# Nanobody replacements against 14-3-3-like protein 16R

The target is 14-3-3-like protein 16R from Elaeis guineensis var. tenera.

Target sequence: MAGAREKNMYMAKLAEKANRYDEMVEFMENVAAAAAAEGMELTLEERDLLLVAYRTIVNDRRKSRQIVSSTEQEESRGNEDYAADIRDLRAKIEDDLTSRCAGILRLLDASLIPSASAAHSKVFYNKMKGDFHRYLAELKTGSEREDAANSALAAYNSAQDIAMAELAWSHPIRLNLCVGFSVFYYRILDSPGQARTLARQALDGANAEHEASRRLMQRIRDNLASWTPDTEPDRSDDSDDSDDS

Starting nanobody, numbered sequentially: QVQLQESGGGLVQPGGSLRLSCAASGRIFSLFVMGWFRQAPGKGREFVASINWGNGKTDYTDSVKGRFTISRDNAKNTMYLQMNNLKPEDTATYYCARGVPGSSRLTLEEADHWGQGTQVTVSS

Predicted structure:
Amino acid sequence: MAGAREKNMYMAKLAEKANRYDEMVEFMENVAAAAAAEGMELTLEERDLLLVAYRTIVNDRRKSRQIVSSTEQEESRGNEDYAADIRDLRAKIEDDLTSRCAGILRLLDASLIPSASAAHSKVFYNKMKGDFHRYLAELKTGSEREDAANSALAAYNSAQDIAMAELAWSHPIRLNLCVGFSVFYYRILDSPGQARTLARQALDGANAEHEASRRLMQRIRDNLASWTPDTEPDRSDDSDDSDDS
Amino acid sequence: QVQLQESGGGLVQPGGSLRLSCAASGRIFSLFVMGWFRQAPGKGREFVASINWGNGKTDYTDSVKGRFTISRDNAKNTMYLQMNNLKPEDTATYYCARGVPGSSRLTLEEADHWGQGTQVTVSS
Repeated sequence: MAGAREKNMYMAKLAEKANRYDEMVEFMENVAAAAAAEGMELTLEERDLLLVAYRTIVNDRRKSRQIVSSTEQEESRGNEDYAADIRDLRAKIEDDLTSRCAGILRLLDASLIPSASAAHSKVFYNKMKGDFHRYLAELKTGSEREDAANSALAAYNSAQDIAMAELAWSHPIRLNLCVGFSVFYYRILDSPGQARTLARQALDGANAEHEASRRLMQRIRDNLASWTPDTEPDRSDDSDDSDDS
Repeated sequence: QVQLQESGGGLVQPGGSLRLSCAASGRIFSLFVMGWFRQAPGKGREFVASINWGNGKTDYTDSVKGRFTISRDNAKNTMYLQMNNLKPEDTATYYCARGVPGSSRLTLEEADHWGQGTQVTVSS
């Protein structure tokens, strides 16, 4: 008979096929808890499914927040009939986002990062940590935004140090790190020179050996193009996600 | 986009004082180093002073130590350079700059934002 960990993996895959990503997160959290209780790290498949689950639910809420925030800005410009209700809805979405990001960040800090043994797993998890702190920085202001930005930078630097020592530029996990880290420089730190420098280093150093690497290199080229001063500068919604699944 | 705007330049006699200001259009995070460079006519841009926005640690080029003091006001997103006992060799265009994120020092090569500059002229 399948154990609890194997059953939760089966149900997570089913939840993914059924587009039940909130339940998929629950199943994958059970997988992670079981691995931690046994002193084991996640398998590569388990790691990838955990990311898919959390990225999907968080990105859905990030899109919802963008729509509500845009509507709130339009309402404040001239008509305040619904201003309080719109602000309340944005706050509710932001609380949900904060809770979801905090959940995966606790899991990364408590078990996933400490248990990772392979260099590519350490890069993968530290890049995840950078990404979810970046999402917190998107919705926070003042000192909370600074704290999230500092945490994201530290995590991305940790991933980058390991990737530089252990992974080729063409490695999809290293290219994925470049996508997230360069977007962080551009959108959160307002450091377009650093963003472009990292993007160009990746493109100069990598080759298109794998389809995943080729897709990620094209993502990096597209981002770099959107950061050109004489194009439409509000392409801030260019992809910051991996799609090497 | 962060924009940096210098002010406070002008004409002053040797031995005089000036205070330069650099106002940032947005919040300067604690992970940045901010500072001043200067460029005399016909010369390259050179480092003058820097301040770590997080811990307040300062650094100065040797020729200004004891005469110039860099400081910051976090609430106003503003950096200052108090210049005392000015000399003709301090005549230059002064630029404020923000360093790359996470760096402990400010170098010409790694500054990622610049102001437009303010002229300081020290003459009898």

All structures and binding effects here are computed predictions, plausible but unmeasured.

## Arginine 98 to threonine

With threonine at position 98 in the nanobody's CDR3, the modelled interface deteriorates sharply. Arg98 hydrogen-bonds to the target's Ser191 and to the backbone of Leu189 and Asp190. Threonine is probably too short to reach them, and the candidate has no reliable pose. The starting design remains the template, the best so far on which each candidate is built.

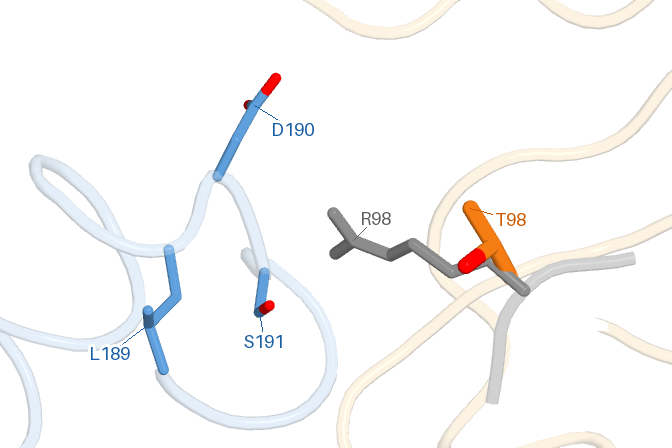
Arginine 98 (gray, old) to threonine (orange, new), with target residues Leu189, Asp190 and Ser191 in blue. Only one of the repeated predictions is pictured each time, with dashes for its possible hydrogen bonds; the text follows the consensus of the predictions, so the two can differ.

## Serine 30 to isoleucine

Isoleucine at CDR1 position 30 makes the modelled interface deteriorate. Ser30 hydrogen-bonds to the target's Asn150 and forms a backbone hydrogen bond with Glu146. A branched hydrocarbon likely suits this polar spot poorly, and the candidate's placement is uncertain.

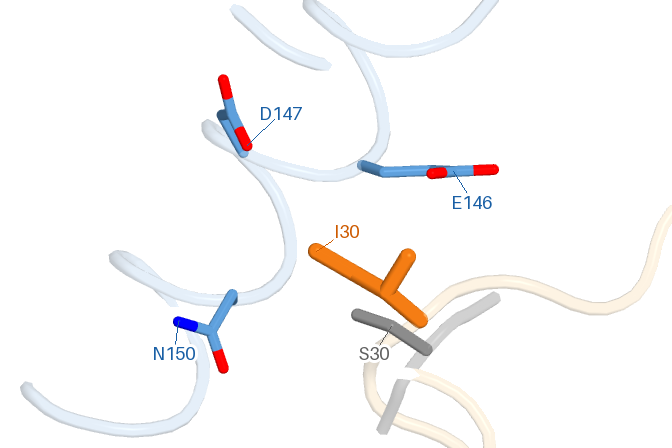
Serine 30 to isoleucine, with target Glu146, Asp147 and Asn150.

## Serine 30 to phenylalanine

When phenylalanine takes the same position, the modelled interface deteriorates, leaving no dependable pose. Like isoleucine, it adds bulk and removes the hydroxyl, which suggests that the target's Glu146 and Asn150 prefer a small, polar neighbour.

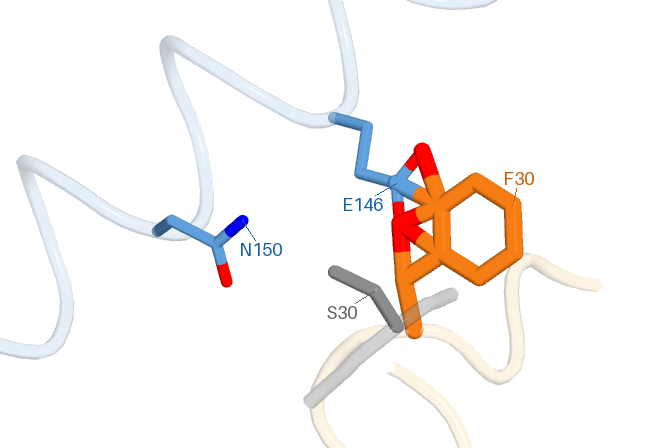
Serine 30 to phenylalanine, with target Glu146 and Asn150.

## Isoleucine 28 to glycine, phenylalanine 29 to threonine, proline 101 to glutamine

Under these replacements in CDR1 and CDR3, the modelled interface deteriorates greatly. Ile28 only grazes the target, but Phe29 rests against its Arg145, Glu146, Ala149 and Leu189, and Pro101 against Tyr185, Leu189 and Ser191. Lost nonpolar surface may matter, though without a trustworthy pose the blame cannot be divided.

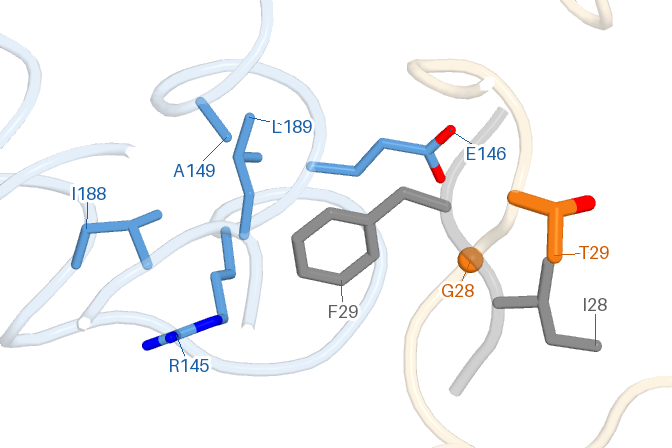
Phenylalanine 29 to threonine and isoleucine 28 to glycine, with target Arg145, Glu146, Ala149, Ile188 and Leu189.

## Isoleucine 28 to tyrosine, phenylalanine 29 to tyrosine, phenylalanine 32 to methionine

This CDR1 combination causes the modelled interface to deteriorate sharply. Both original phenylalanines touch the target's Leu189, so adding a hydroxyl to one and removing the other's ring could disturb that nonpolar contact. No pose is reliable enough to check this.

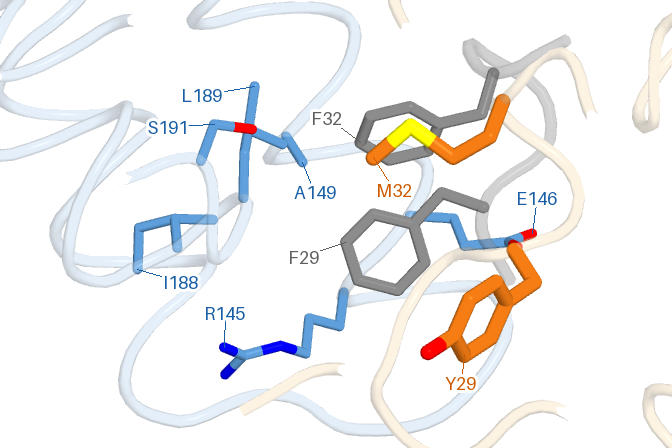
Phenylalanine 29 to tyrosine and phenylalanine 32 to methionine, laid onto the earlier design's pose, with target Arg145, Glu146, Ala149 and Leu189.

## Phenylalanine 32 to tyrosine

With tyrosine alone at CDR1 position 32, the modelled interface deteriorates severely. Phe32 leans on the target's Leu189, and the added hydroxyl may be awkward to accommodate there, although the candidate's pose is too uncertain to show how.

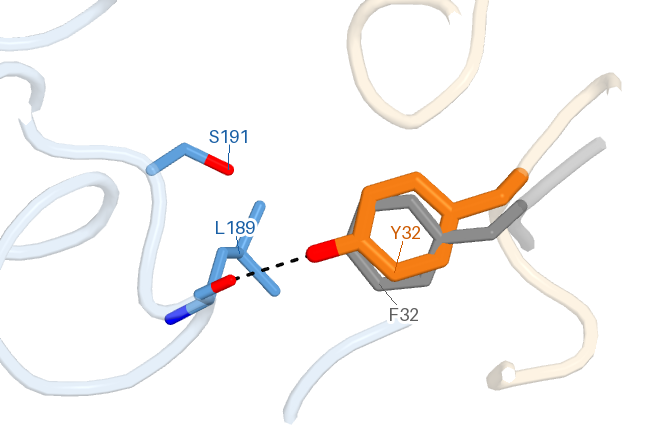
Phenylalanine 32 to tyrosine, with target Leu189 and Ser191.

## Proline 101 to glutamine

Glutamine at CDR3 position 101 improves the modelled interface and enters the template. Gln101 keeps none of proline's contacts, but the neighbouring Val100 gains contact with the target's Tyr185 and a backbone hydrogen bond with Gln194, while the nanobody's Leu31 reaches target Ala149. Removing proline's rigid ring may let the loop settle differently.

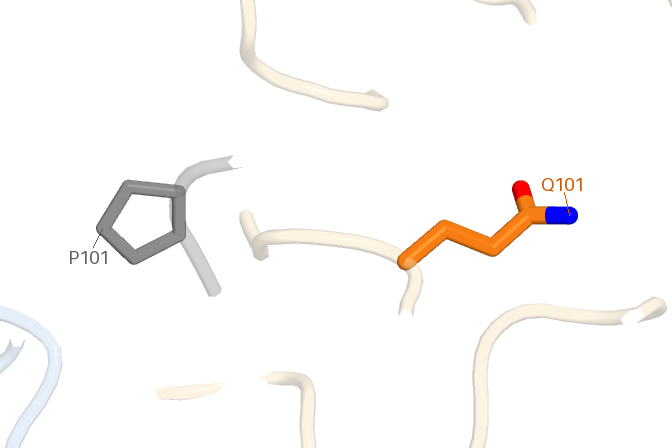
Proline 101 to glutamine, with the old binder laid onto the new pose and no target residue close enough to draw.

## Phenylalanine 29 to serine, serine 104 to arginine, glutamate 110 to glutamine

The modelled interface deteriorates markedly with these CDR1 and CDR3 replacements, and no credible pose emerges. In the template, Phe29 lies against the target's Arg145, Glu146 and Ala149, Glu110 touches Gln194, and Ser104 has no stable partner. Losing the ring is one possible cause, but the charge changes come with it.

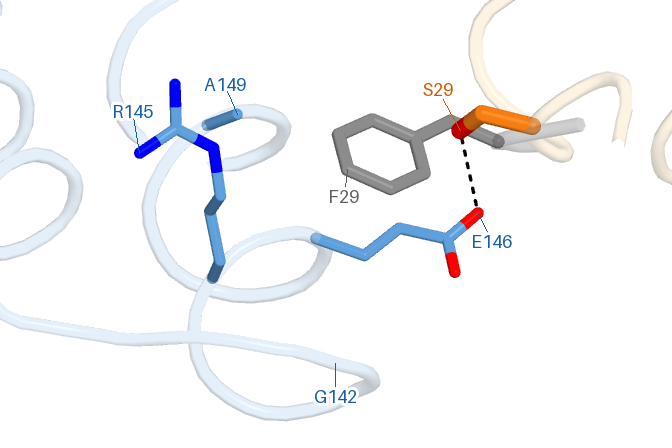
Phenylalanine 29 to serine, with target Gly142, Arg145, Glu146 and Ala149.

## Glycine 102 to arginine

With arginine at CDR3 position 102, the modelled interface improves greatly, and this candidate becomes the template. Glycine makes no lasting contact. Arg102 hydrogen-bonds to the target's Asn157, lies along Gln160 and forms a salt bridge with Asp161. Its length and positive charge appear well matched to this polar, acidic stretch of helix.

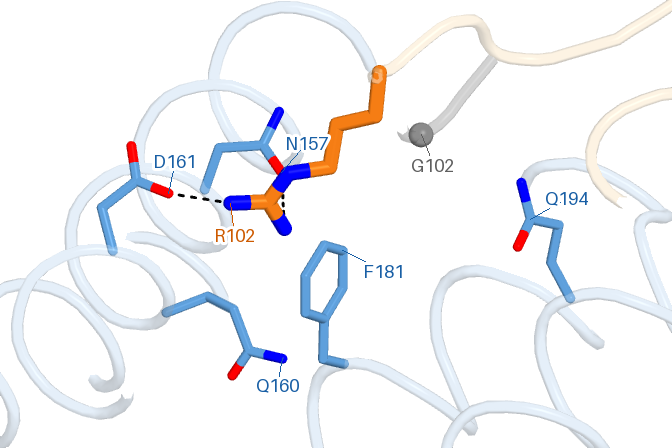
Glycine 102 to arginine, with target Asn157, Gln160, Asp161, Phe181 and Gln194.

## Arginine 102 to tyrosine

Putting tyrosine there instead makes the modelled interface deteriorate steeply. Tyr102 retains none of arginine's contacts, and the nanobody's Glu109 loses its hydrogen bond to target Thr197. Size alone is evidently insufficient, since a neutral ring cannot form the salt bridge with the target's Asp161.

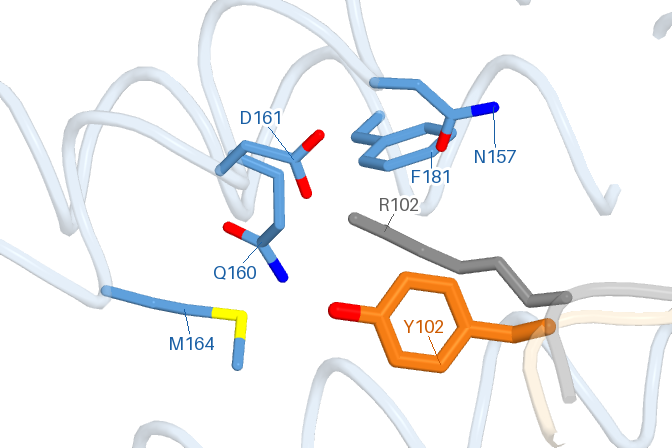
Arginine 102 to tyrosine, with target Asn157, Gln160, Asp161, Met164 and Phe181.

## Isoleucine 28 to leucine

On changing CDR1 position 28 to leucine, the modelled interface deteriorates. Ile28 has no persistent contact, and Leu28 merely brushes the target's Glu146. Farther away, hydrogen bonds from the nanobody's Glu109 and His113 to target Thr197 and Asp190 disappear, for reasons the local contacts do not explain.

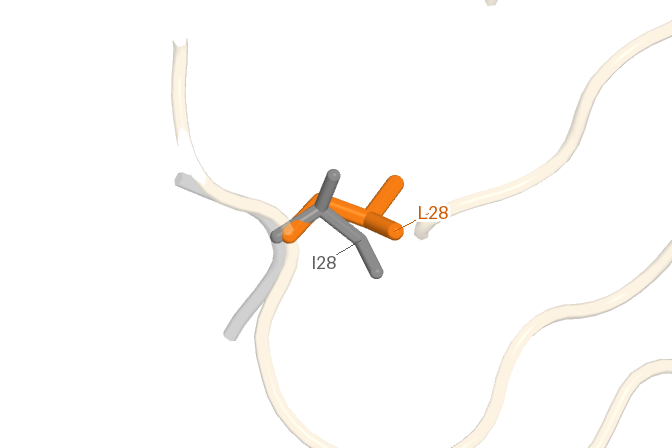
Isoleucine 28 to leucine, with no target residue close enough to draw.

## Arginine 27 to glutamate, isoleucine 28 to leucine, valine 100 to isoleucine

Together, these replacements improve the modelled interface, and all pass into the template. In CDR1, Arg27's salt bridge with target Glu146 gives way to one between Glu27 and target Arg145. Leu28 now nestles against the target's Arg145, Glu146, Ala149 and Ile188, while the nanobody's Phe29 withdraws.

In CDR3, Ile100 keeps valine's contacts with target Leu153 and Tyr185 and adds Leu189, though the backbone bond with Gln194 lapses. No single replacement can claim the gain, but Leu28's fit evidently depends on the accompanying changes.

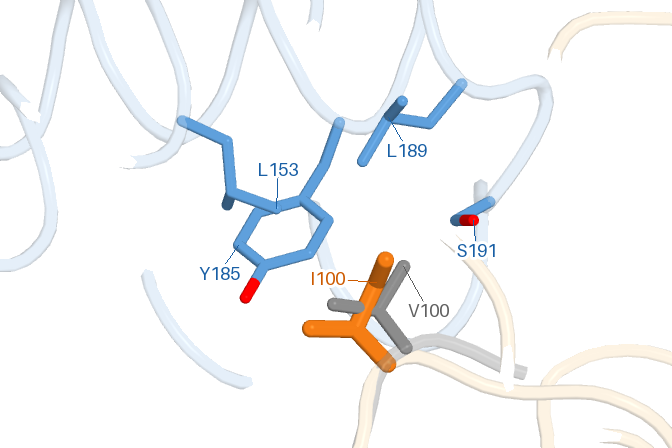
Valine 100 to isoleucine, with target Leu153, Tyr185, Leu189 and Ser191.

## Phenylalanine 29 to leucine, methionine 34 to leucine, serine 104 to glycine

The modelled interface holds about level with these CDR1 and CDR3 replacements, so the template stays. Phe29 by now only skims the target's Glu146, and Leu29 has no stable contact. Positions 34 and 104 lack target partners before and after, consistent with the small effect.

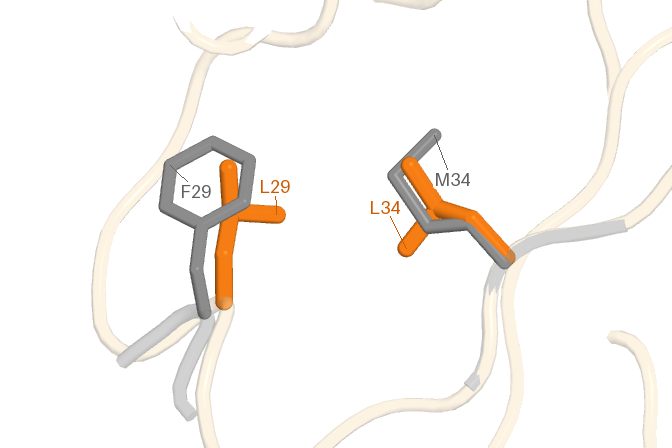
Phenylalanine 29 to leucine and methionine 34 to leucine, with no target residue close enough to draw.

## Glutamate 27 to tyrosine, leucine 31 to alanine, phenylalanine 32 to tyrosine

With this CDR1 set, the modelled interface deteriorates heavily. Tyr27 trades the salt bridge with target Arg145 for a hydrogen bond to Glu146. Leu31 covers the target's Ala149, Asn150 and Leu153, whereas the shorter Ala31 scarcely reaches the latter two. Tyr32 adds a hydrogen bond to the target's Leu189 backbone, but the new bonds apparently fail to offset the losses.

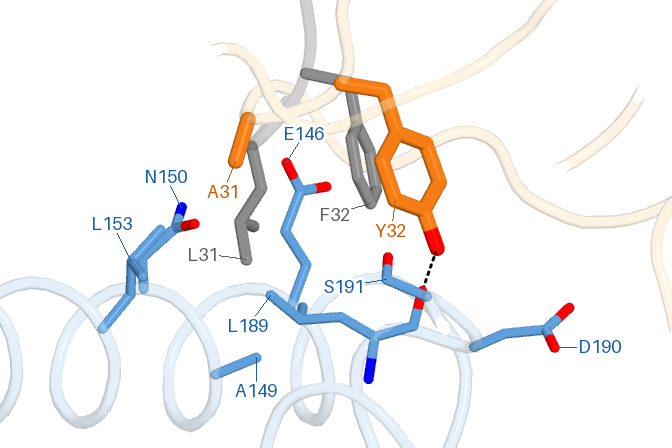
Leucine 31 to alanine and phenylalanine 32 to tyrosine, with target Ala149, Asn150, Leu153 and Leu189.

## Methionine 34 to leucine, glutamine 101 to proline, serine 104 to glycine

These replacements in CDR1 and CDR3 improve the modelled interface and are carried forward. None of these positions holds a steady target contact before or after, so the effect is probably indirect, perhaps through loop shape. The nanobody's Ile100 gains a backbone hydrogen bond with target Gln194, and its Arg102 and Asp112 pick up contacts with target Gln160 and Pro192, respectively. Meanwhile, its Arg98 lets go of target Asp190 and Ser191. Proline's return suggests that the preference at 101 depends on context.

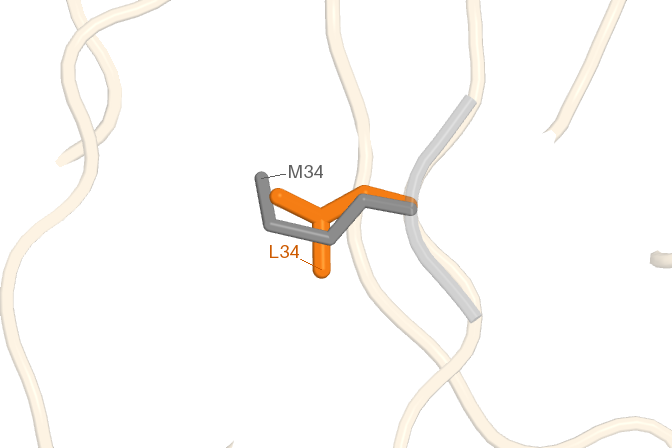
Methionine 34 to leucine, with no target residue close enough to draw.

## Leucine 28 to tryptophan

Tryptophan at CDR1 position 28 leads the modelled interface to deteriorate. It gives up leucine's seat against the target's Arg145, Ala149 and Ile188 and only grazes Glu146, probably because the ring is too large. The nanobody's Phe29 moves in, but its Ser30 loses the hydrogen bond to target Asn150.

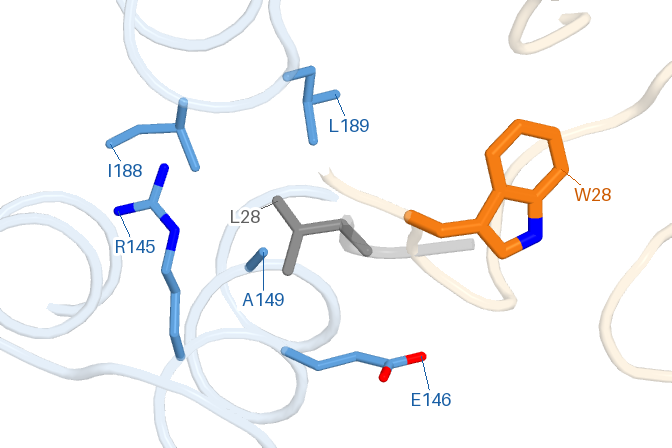
Leucine 28 to tryptophan, with target Arg145, Glu146, Ala149, Ile188 and Leu189.

## Phenylalanine 32 to tyrosine, aspartate 112 to threonine, histidine 113 to phenylalanine

The modelled interface deteriorates sharply under these CDR1 and CDR3 replacements. Asp112 hydrogen-bonds to the backbone of target Gly193 and Gln194, and His113 to that of Asp190. Thr112 and Phe113 touch the same region without those bonds. Tyr32 again bonds to the target's Leu189 backbone, but since it fares badly alone on an earlier template, the lost bonds may be only part of the cause.

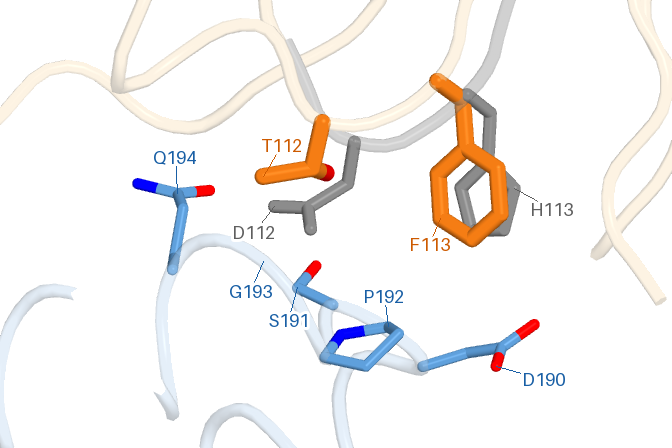
Aspartate 112 to threonine and histidine 113 to phenylalanine, with target Asp190, Ser191, Pro192, Gly193 and Gln194.

## What this target wants from a binder

The best design carries Glu27, Leu28, Leu34, Ile100, Arg102 and Gly104. Its modelled interface improves greatly on the start and is predicted with confidence.

Final sequence: QVQLQESGGGLVQPGGSLRLSCAASGELFSLFVLGWFRQAPGKGREFVASINWGNGKTDYTDSVKGRFTISRDNAKNTMYLQMNNLKPEDTATYYCARGIPRSGRLTLEEADHWGQGTQVTVSS

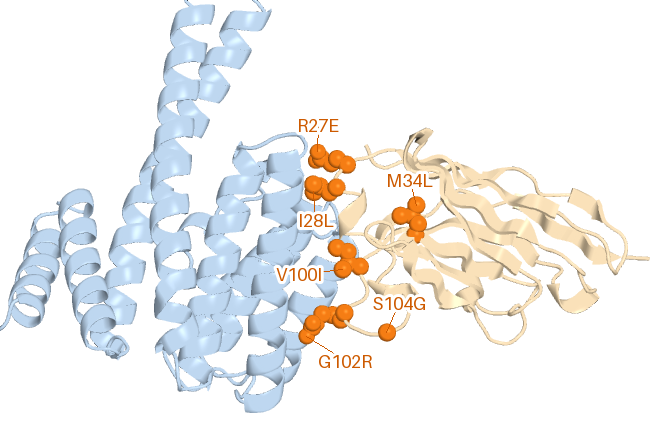
The final complex, with the target pale blue, the binder pale orange and side chains that differ from the start as orange spheres.

The predictions most clearly favor a long, positive side chain at binder position 102, facing target Asn157, Gln160 and Asp161. In CDR1, they favor Glu27 opposite target Arg145, paired with a medium-sized Leu28, and a small, polar Ser30 beside target Glu146 and Asn150. The binder's nonpolar Leu31, Phe32 and Ile100 cover the target's Leu153 and Leu189, while its polar Asp112 and His113 bond to the target backbone at Asp190, Gly193 and Gln194.

The predictions disfavor bulky nonpolar residues at binder position 30, tryptophan at 28, tyrosine at 32 or 102 and, at least in the starting design, threonine at 98. Extra hydrogen bonds do not guarantee a gain, and a replacement that disappoints alone may fit once its neighbours change.